The target was the bromodomain of human histone acetyltransferase KAT2A: KDPDQLYTTLKNLLAQIKSHPSAWPFMEPVKKSEAPDYYEVIRFPIDLKTMTERLRSRYYVTRKLFVADLQRVIANCREYNPPDSEYCRCASALEKFFYFKLKEG

The starting binder was an antibody Fv: VH: EVQLVQSGAEVKKPGSSVKVSCKASGGDFKKYIISWVRQAPGQGLEWMGGIFPLVDTTNYAQKFQGRVTITADESTSTAYMELSSLRSEDTAVYYCARLPSRSYYIDIWGQGTLVTVSS VL: NFMLTQPHSVSESPGKTVTISCTRSSGRIDKKLLYWYQQRPGSAPTTVIYRAKRLASGVPDRFSGSIDSSSNSASLTISGLKTEDEADYYCQSYVGSTYYGVFGGGTKLTVL

The site consisted of target loops around Trp24, Pro36 and Pro82, flanked by helical residues including Glu34, Tyr80 and Tyr87. All structures and binding effects here were computed, not measured. Binder residues are labelled heavy or light and numbered sequentially along each chain; unlabelled residues are the target's. Each candidate was compared with the parent, the best design up to that point.

The first candidate swapped heavy Lys30 to Arg and heavy Pro100 to Leu. The lysine, in CDR-H1, had no stable contact, while the proline, in CDR-H3, lay against Glu34 and Pro36. The pair made predicted binding far better, and this became the parent. The leucine rested on Pro36 and the arginine found no partner, so the leucine's larger nonpolar side chain or freer backbone may have mattered, though neither swap was tested alone.

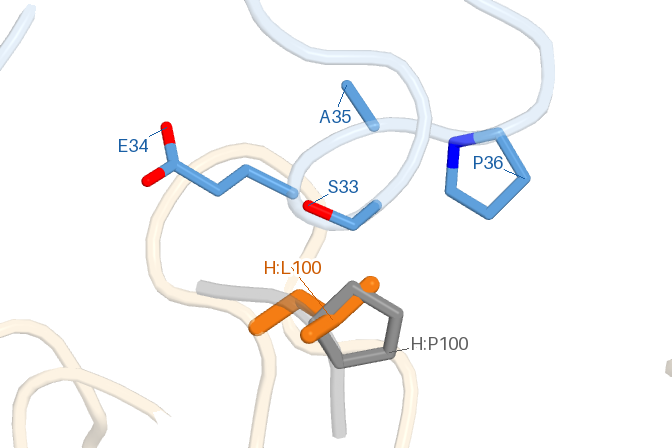
Heavy Pro100 to Leu beside target Glu34 and Pro36, with the old side chain gray, the new one orange and target residues blue. Throughout, dashed lines are the polar contacts of just the one model drawn; some don't hold up in repeat predictions, and the text doesn't count them.

The next candidate returned heavy Leu100 to Pro and changed light Tyr99 to Glu. The leucine had touched Pro36; the CDR-L3 tyrosine had no lasting contact. Together the swaps greatly impaired predicted binding. No reliable pose emerged, so the cost of restoring proline could not be separated from that of adding a negative charge.

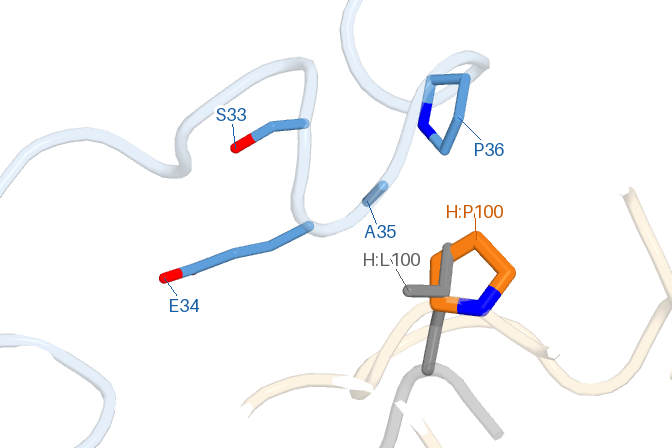
Heavy Leu100 to Pro, with target Glu34 and Pro36.

Heavy Ser101, which lay against Tyr87 and hydrogen-bonded to it, was swapped to Val. This was a setback for modelled binding. Valine kept the packing but lost the hydrogen bond, suggesting that the missing hydroxyl, the branched bulk or both were unfavorable.

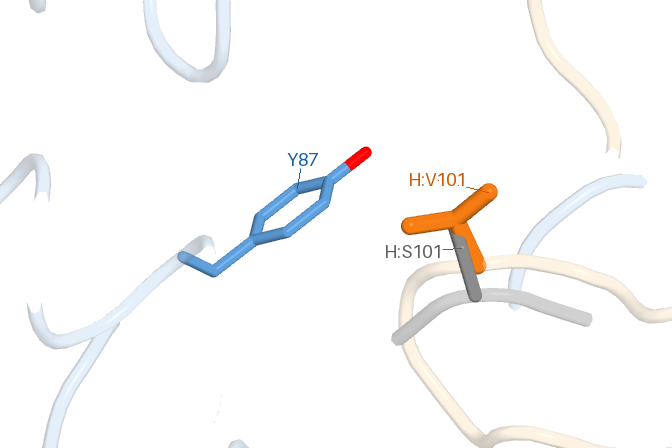
Heavy Ser101 to Val, with target Tyr87.

Light Arg54 to Tyr was paired with light Ser97 to Gln. The CDR-L2 arginine had formed salt bridges with Asp37 and Glu40, and the CDR-L3 serine had hydrogen-bonded to Arg89 and the Asp84 backbone. The candidate was predicted to bind worse. Tyrosine still touched Asp37 but offered no countercharge, while glutamine bonded to Arg89 through its backbone and lost the bond to Asp84. Either loss could have contributed.

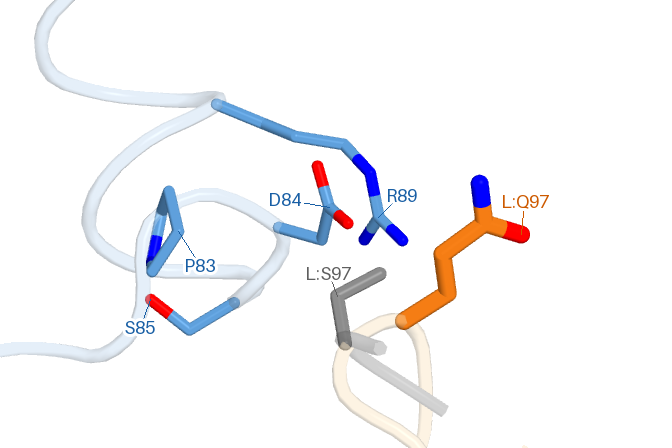
Light Ser97 to Gln, with target Asp84, Ser85 and Arg89.

Another candidate took heavy Leu100 to Thr and heavy Tyr104 to Val. The leucine had sat on Pro36, and the tyrosine had grazed Pro82 and Ser85. These swaps impaired computed binding. Threonine engaged Glu34 and its backbone instead of Pro36, and valine made no stable contact. The smaller side chains probably covered the two target prolines less well.

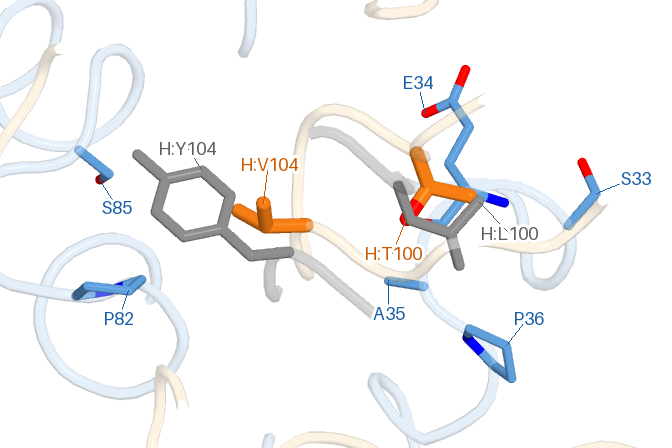
Heavy Leu100 to Thr and heavy Tyr104 to Val, with target Glu34, Pro36, Pro82 and Ser85.

In CDR-L2, light Arg51 to Val came with light Arg54 to Leu. Both arginines had paired with Asp37; the first also bonded to the Tyr80 backbone, and the second reached Glu40. The result was a large predicted setback. The complex could not be modelled with confidence, but removing both positive charges opposite an acidic patch was a plausible cause.

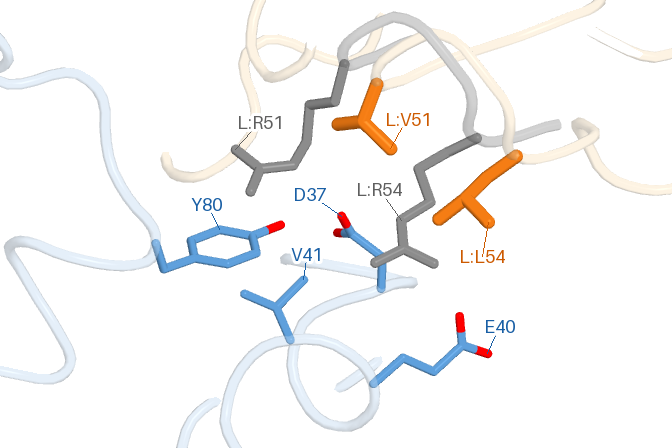
Light Arg51 to Val and light Arg54 to Leu, with target Asp37, Glu40 and Tyr80.

Heavy Arg102 was swapped to Tyr. The arginine had reached among Val30, Tyr80 and Tyr87 to hydrogen-bond with the Pro25 backbone. The swap made modelled binding worse. Tyrosine kept that bond and touched Val30, Glu34, Ala35 and Tyr87, but no longer Tyr80, and the light chain lost bonds to Arg78 and Arg89. A rigid, neutral ring perhaps fitted this pocket less well than a flexible cation.

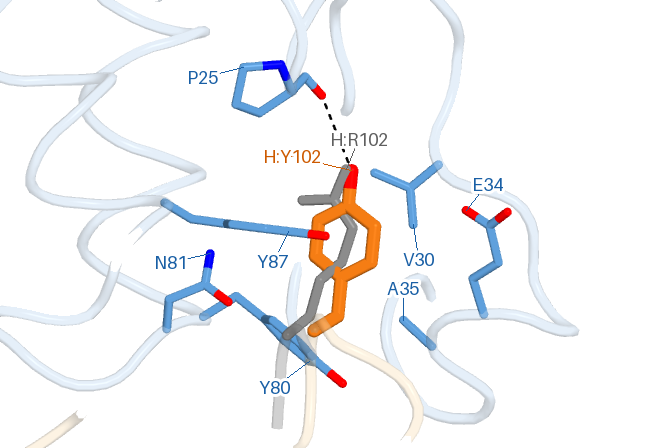
Heavy Arg102 to Tyr, with target Pro25, Val30, Tyr80 and Tyr87.

Heavy Val55 to Tyr was combined with heavy Leu100 to Ile. The CDR-H2 valine had contacted Trp24 and Glu86, and the leucine Pro36. The combination severely impaired predicted binding and left no trustworthy pose. Crowding by tyrosine and isoleucine's branching near the backbone were both possible explanations.

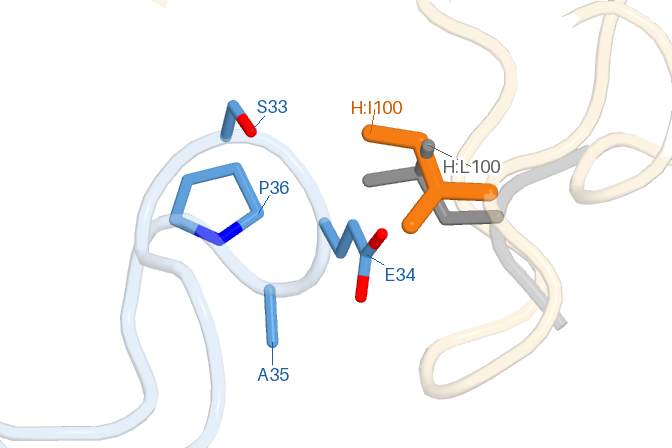
Heavy Leu100 to Ile, with target Glu34 and Pro36.

In CDR-L3, light Gly96 to Asn came with light Ser97 to Gly. The original glycine had no stable contact, whereas the serine had engaged Asp84, Ser85 and Arg89. The pair was a predicted improvement and was carried forward. Asparagine lay against Pro83 and Asp84 and hydrogen-bonded to the latter, while the new glycine held Arg89 through its backbone. Moving the glycine may have let the loop present a polar side chain at a better spot.

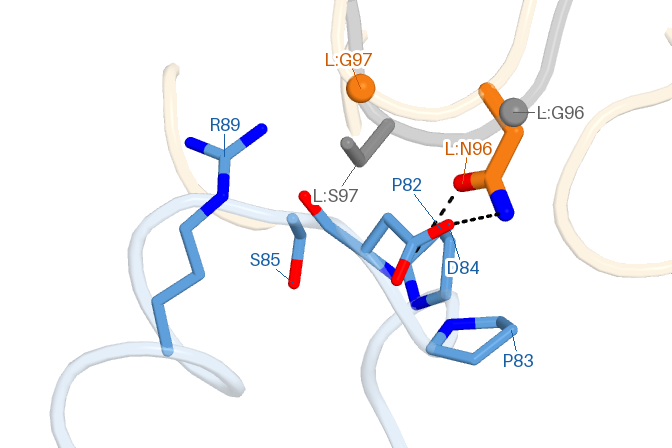
Light Gly96 to Asn and light Ser97 to Gly, with target Pro83, Asp84 and Arg89.

The following candidate changed heavy Phe52 to Trp and heavy Ser101 to Ala. The CDR-H2 phenylalanine had no persistent contact, and the serine had bonded to Tyr87. It was predicted to bind about as well as the parent, which was kept. Tryptophan spanned Trp24, Glu86 and Tyr87, and alanine bonded to Tyr87 through its backbone. Both swaps may have been neutral, or the larger ring may have offset the lost hydroxyl.

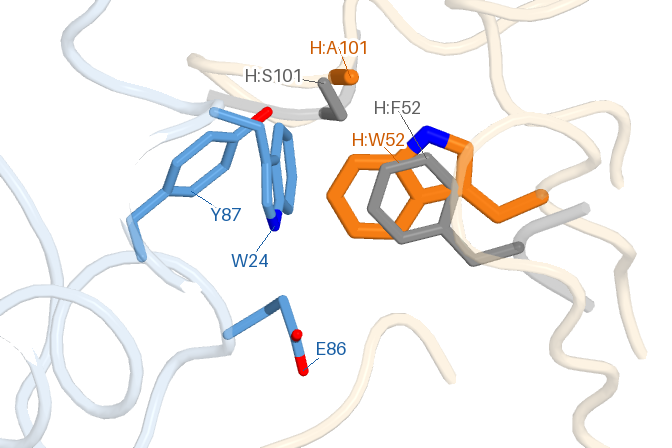
Heavy Phe52 to Trp and heavy Ser101 to Ala, with target Trp24, Glu86 and Tyr87.

Light Lys32, in CDR-L1, was swapped to Leu. It had hydrogen-bonded to the backbones of Arg78, Glu79 and Asn81. The swap weakened computed binding. Leucine made no lasting contact, and neighboring light Leu33 came off Pro82. Backbone carbonyls near a helix end suit a positive hydrogen-bond donor, which likely explained the preference for lysine.

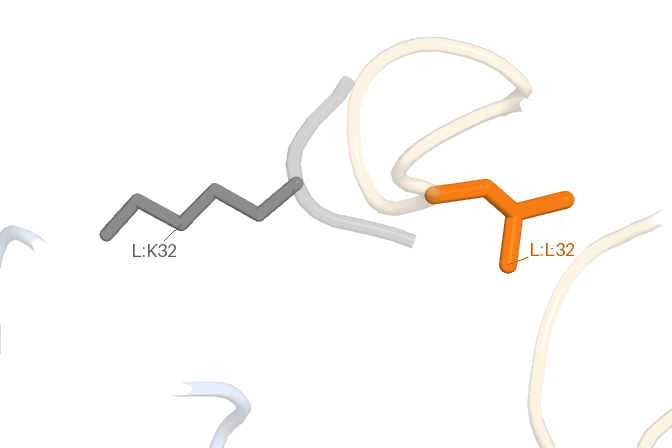
Light Lys32 to Leu, with the old binder overlaid on the new pose and no target residue near enough to draw.

Heavy Ser103, then bonded to the Glu34 backbone, was changed to Thr. This set predicted binding back. Threonine lay against Ala35 and Tyr80 without that bond, and heavy Arg102 lost its packing against Glu34. The added methyl probably disturbed a closely fitted loop.

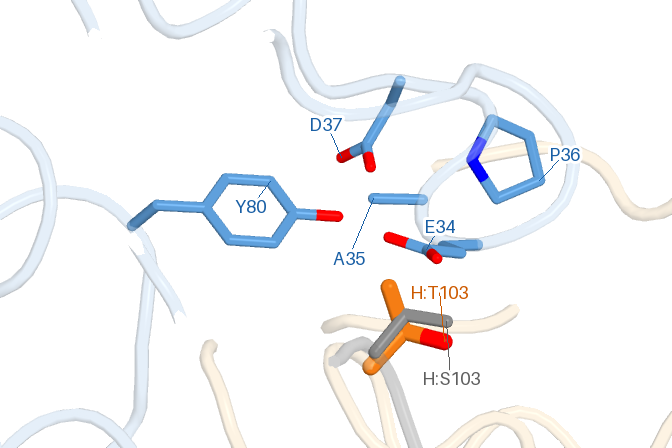
Heavy Ser103 to Thr, with target Glu34, Ala35 and Tyr80.

Light Leu33, which rested on Pro82, was swapped to Ile. This made modelled binding better, and the candidate became the parent. Isoleucine covered both Pro82 and Pro83, and heavy Arg102 and heavy Ser103 gained contact with Tyr80, although light Lys32 gave up its bonds to Glu79 and Asn81. The different branching apparently matched the nonpolar proline rings better.

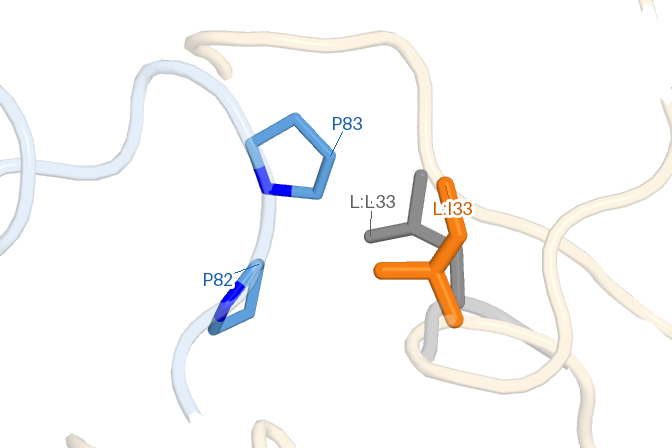
Light Leu33 to Ile, with target Pro82 and Pro83.

Heavy Phe52 to Trp was then paired with light Ile33 to Leu. The phenylalanine had by now come to touch Tyr87, and the isoleucine touched Pro82 and Pro83. The pair had essentially no effect on predicted binding, and the parent stayed. Tryptophan again reached Trp24, Glu86 and Tyr87, while leucine lost Pro83. Since leucine alone had been inferior, tryptophan may have compensated.

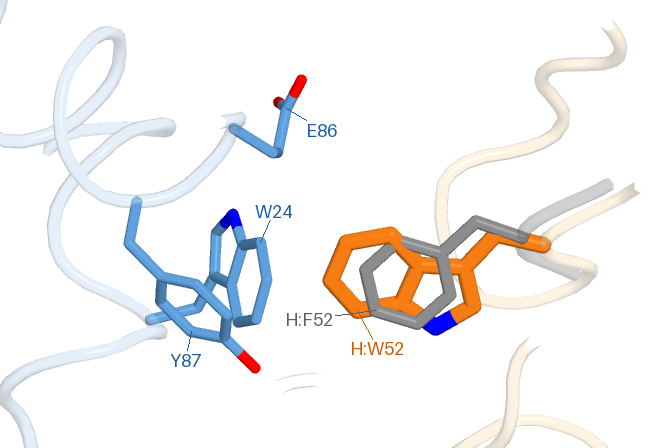
Heavy Phe52 to Trp, with target Trp24, Glu86 and Tyr87.

Heavy Lys31 to Gln was tried with heavy Tyr104 to Ala. The lysine had no stable contact in the parent, and the tyrosine lay on Pro82. This was a major setback for computed binding. Glutamine only brushed Glu34, alanine made no lasting contact, and CDR-H2 lost its packing against Glu86 and Tyr87. Removing the ring from Pro82 was a likely factor, though the lost charge could not be excluded.

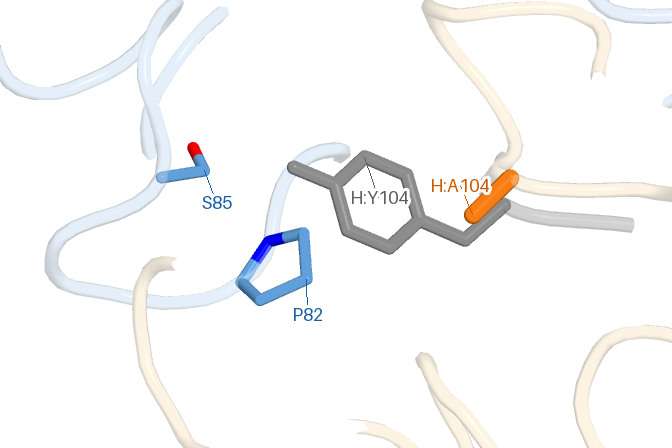
Heavy Tyr104 to Ala, with target Pro82 and Ser85.

The best design carried heavy Lys30 to Arg, heavy Pro100 to Leu, light Leu33 to Ile, light Gly96 to Asn and light Ser97 to Gly. Its interface was confidently modelled, and it was predicted to bind far better than the start.

Its sequence was: VH: EVQLVQSGAEVKKPGSSVKVSCKASGGDFRKYIISWVRQAPGQGLEWMGGIFPLVDTTNYAQKFQGRVTITADESTSTAYMELSSLRSEDTAVYYCARLLSRSYYIDIWGQGTLVTVSS VL: NFMLTQPHSVSESPGKTVTISCTRSSGRIDKKILYWYQQRPGSAPTTVIYRAKRLASGVPDRFSGSIDSSSNSASLTISGLKTEDEADYYCQSYVNGTYYGVFGGGTKLTVL

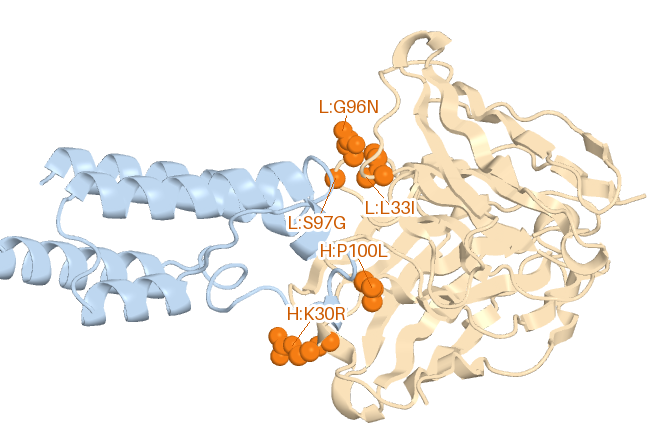
The whole final complex, with the target pale blue, the binder pale orange and side chains that differ from the start as orange spheres.

Overall, the predictions favored a closely fitted CDR-H3: heavy Leu100 on Pro36, heavy Arg102 reaching to Pro25 between small serines at heavy 101 and 103, and an aromatic heavy Tyr104 on Pro82. Around it they favored light Arg51 and light Arg54 opposite the acidic Asp37 and Glu40 patch, light Lys32 at the Arg78 backbone, light Ile33 over Pro82 and Pro83, and light Asn96 together with light Gly97. They disfavored replacing those cations with neutral residues or putting beta-branched side chains at heavy 101 or 103. On the weaker evidence of paired swaps, they also disfavored proline or beta-branching at heavy 100, a small residue at heavy 104 and a bulky one at heavy 55.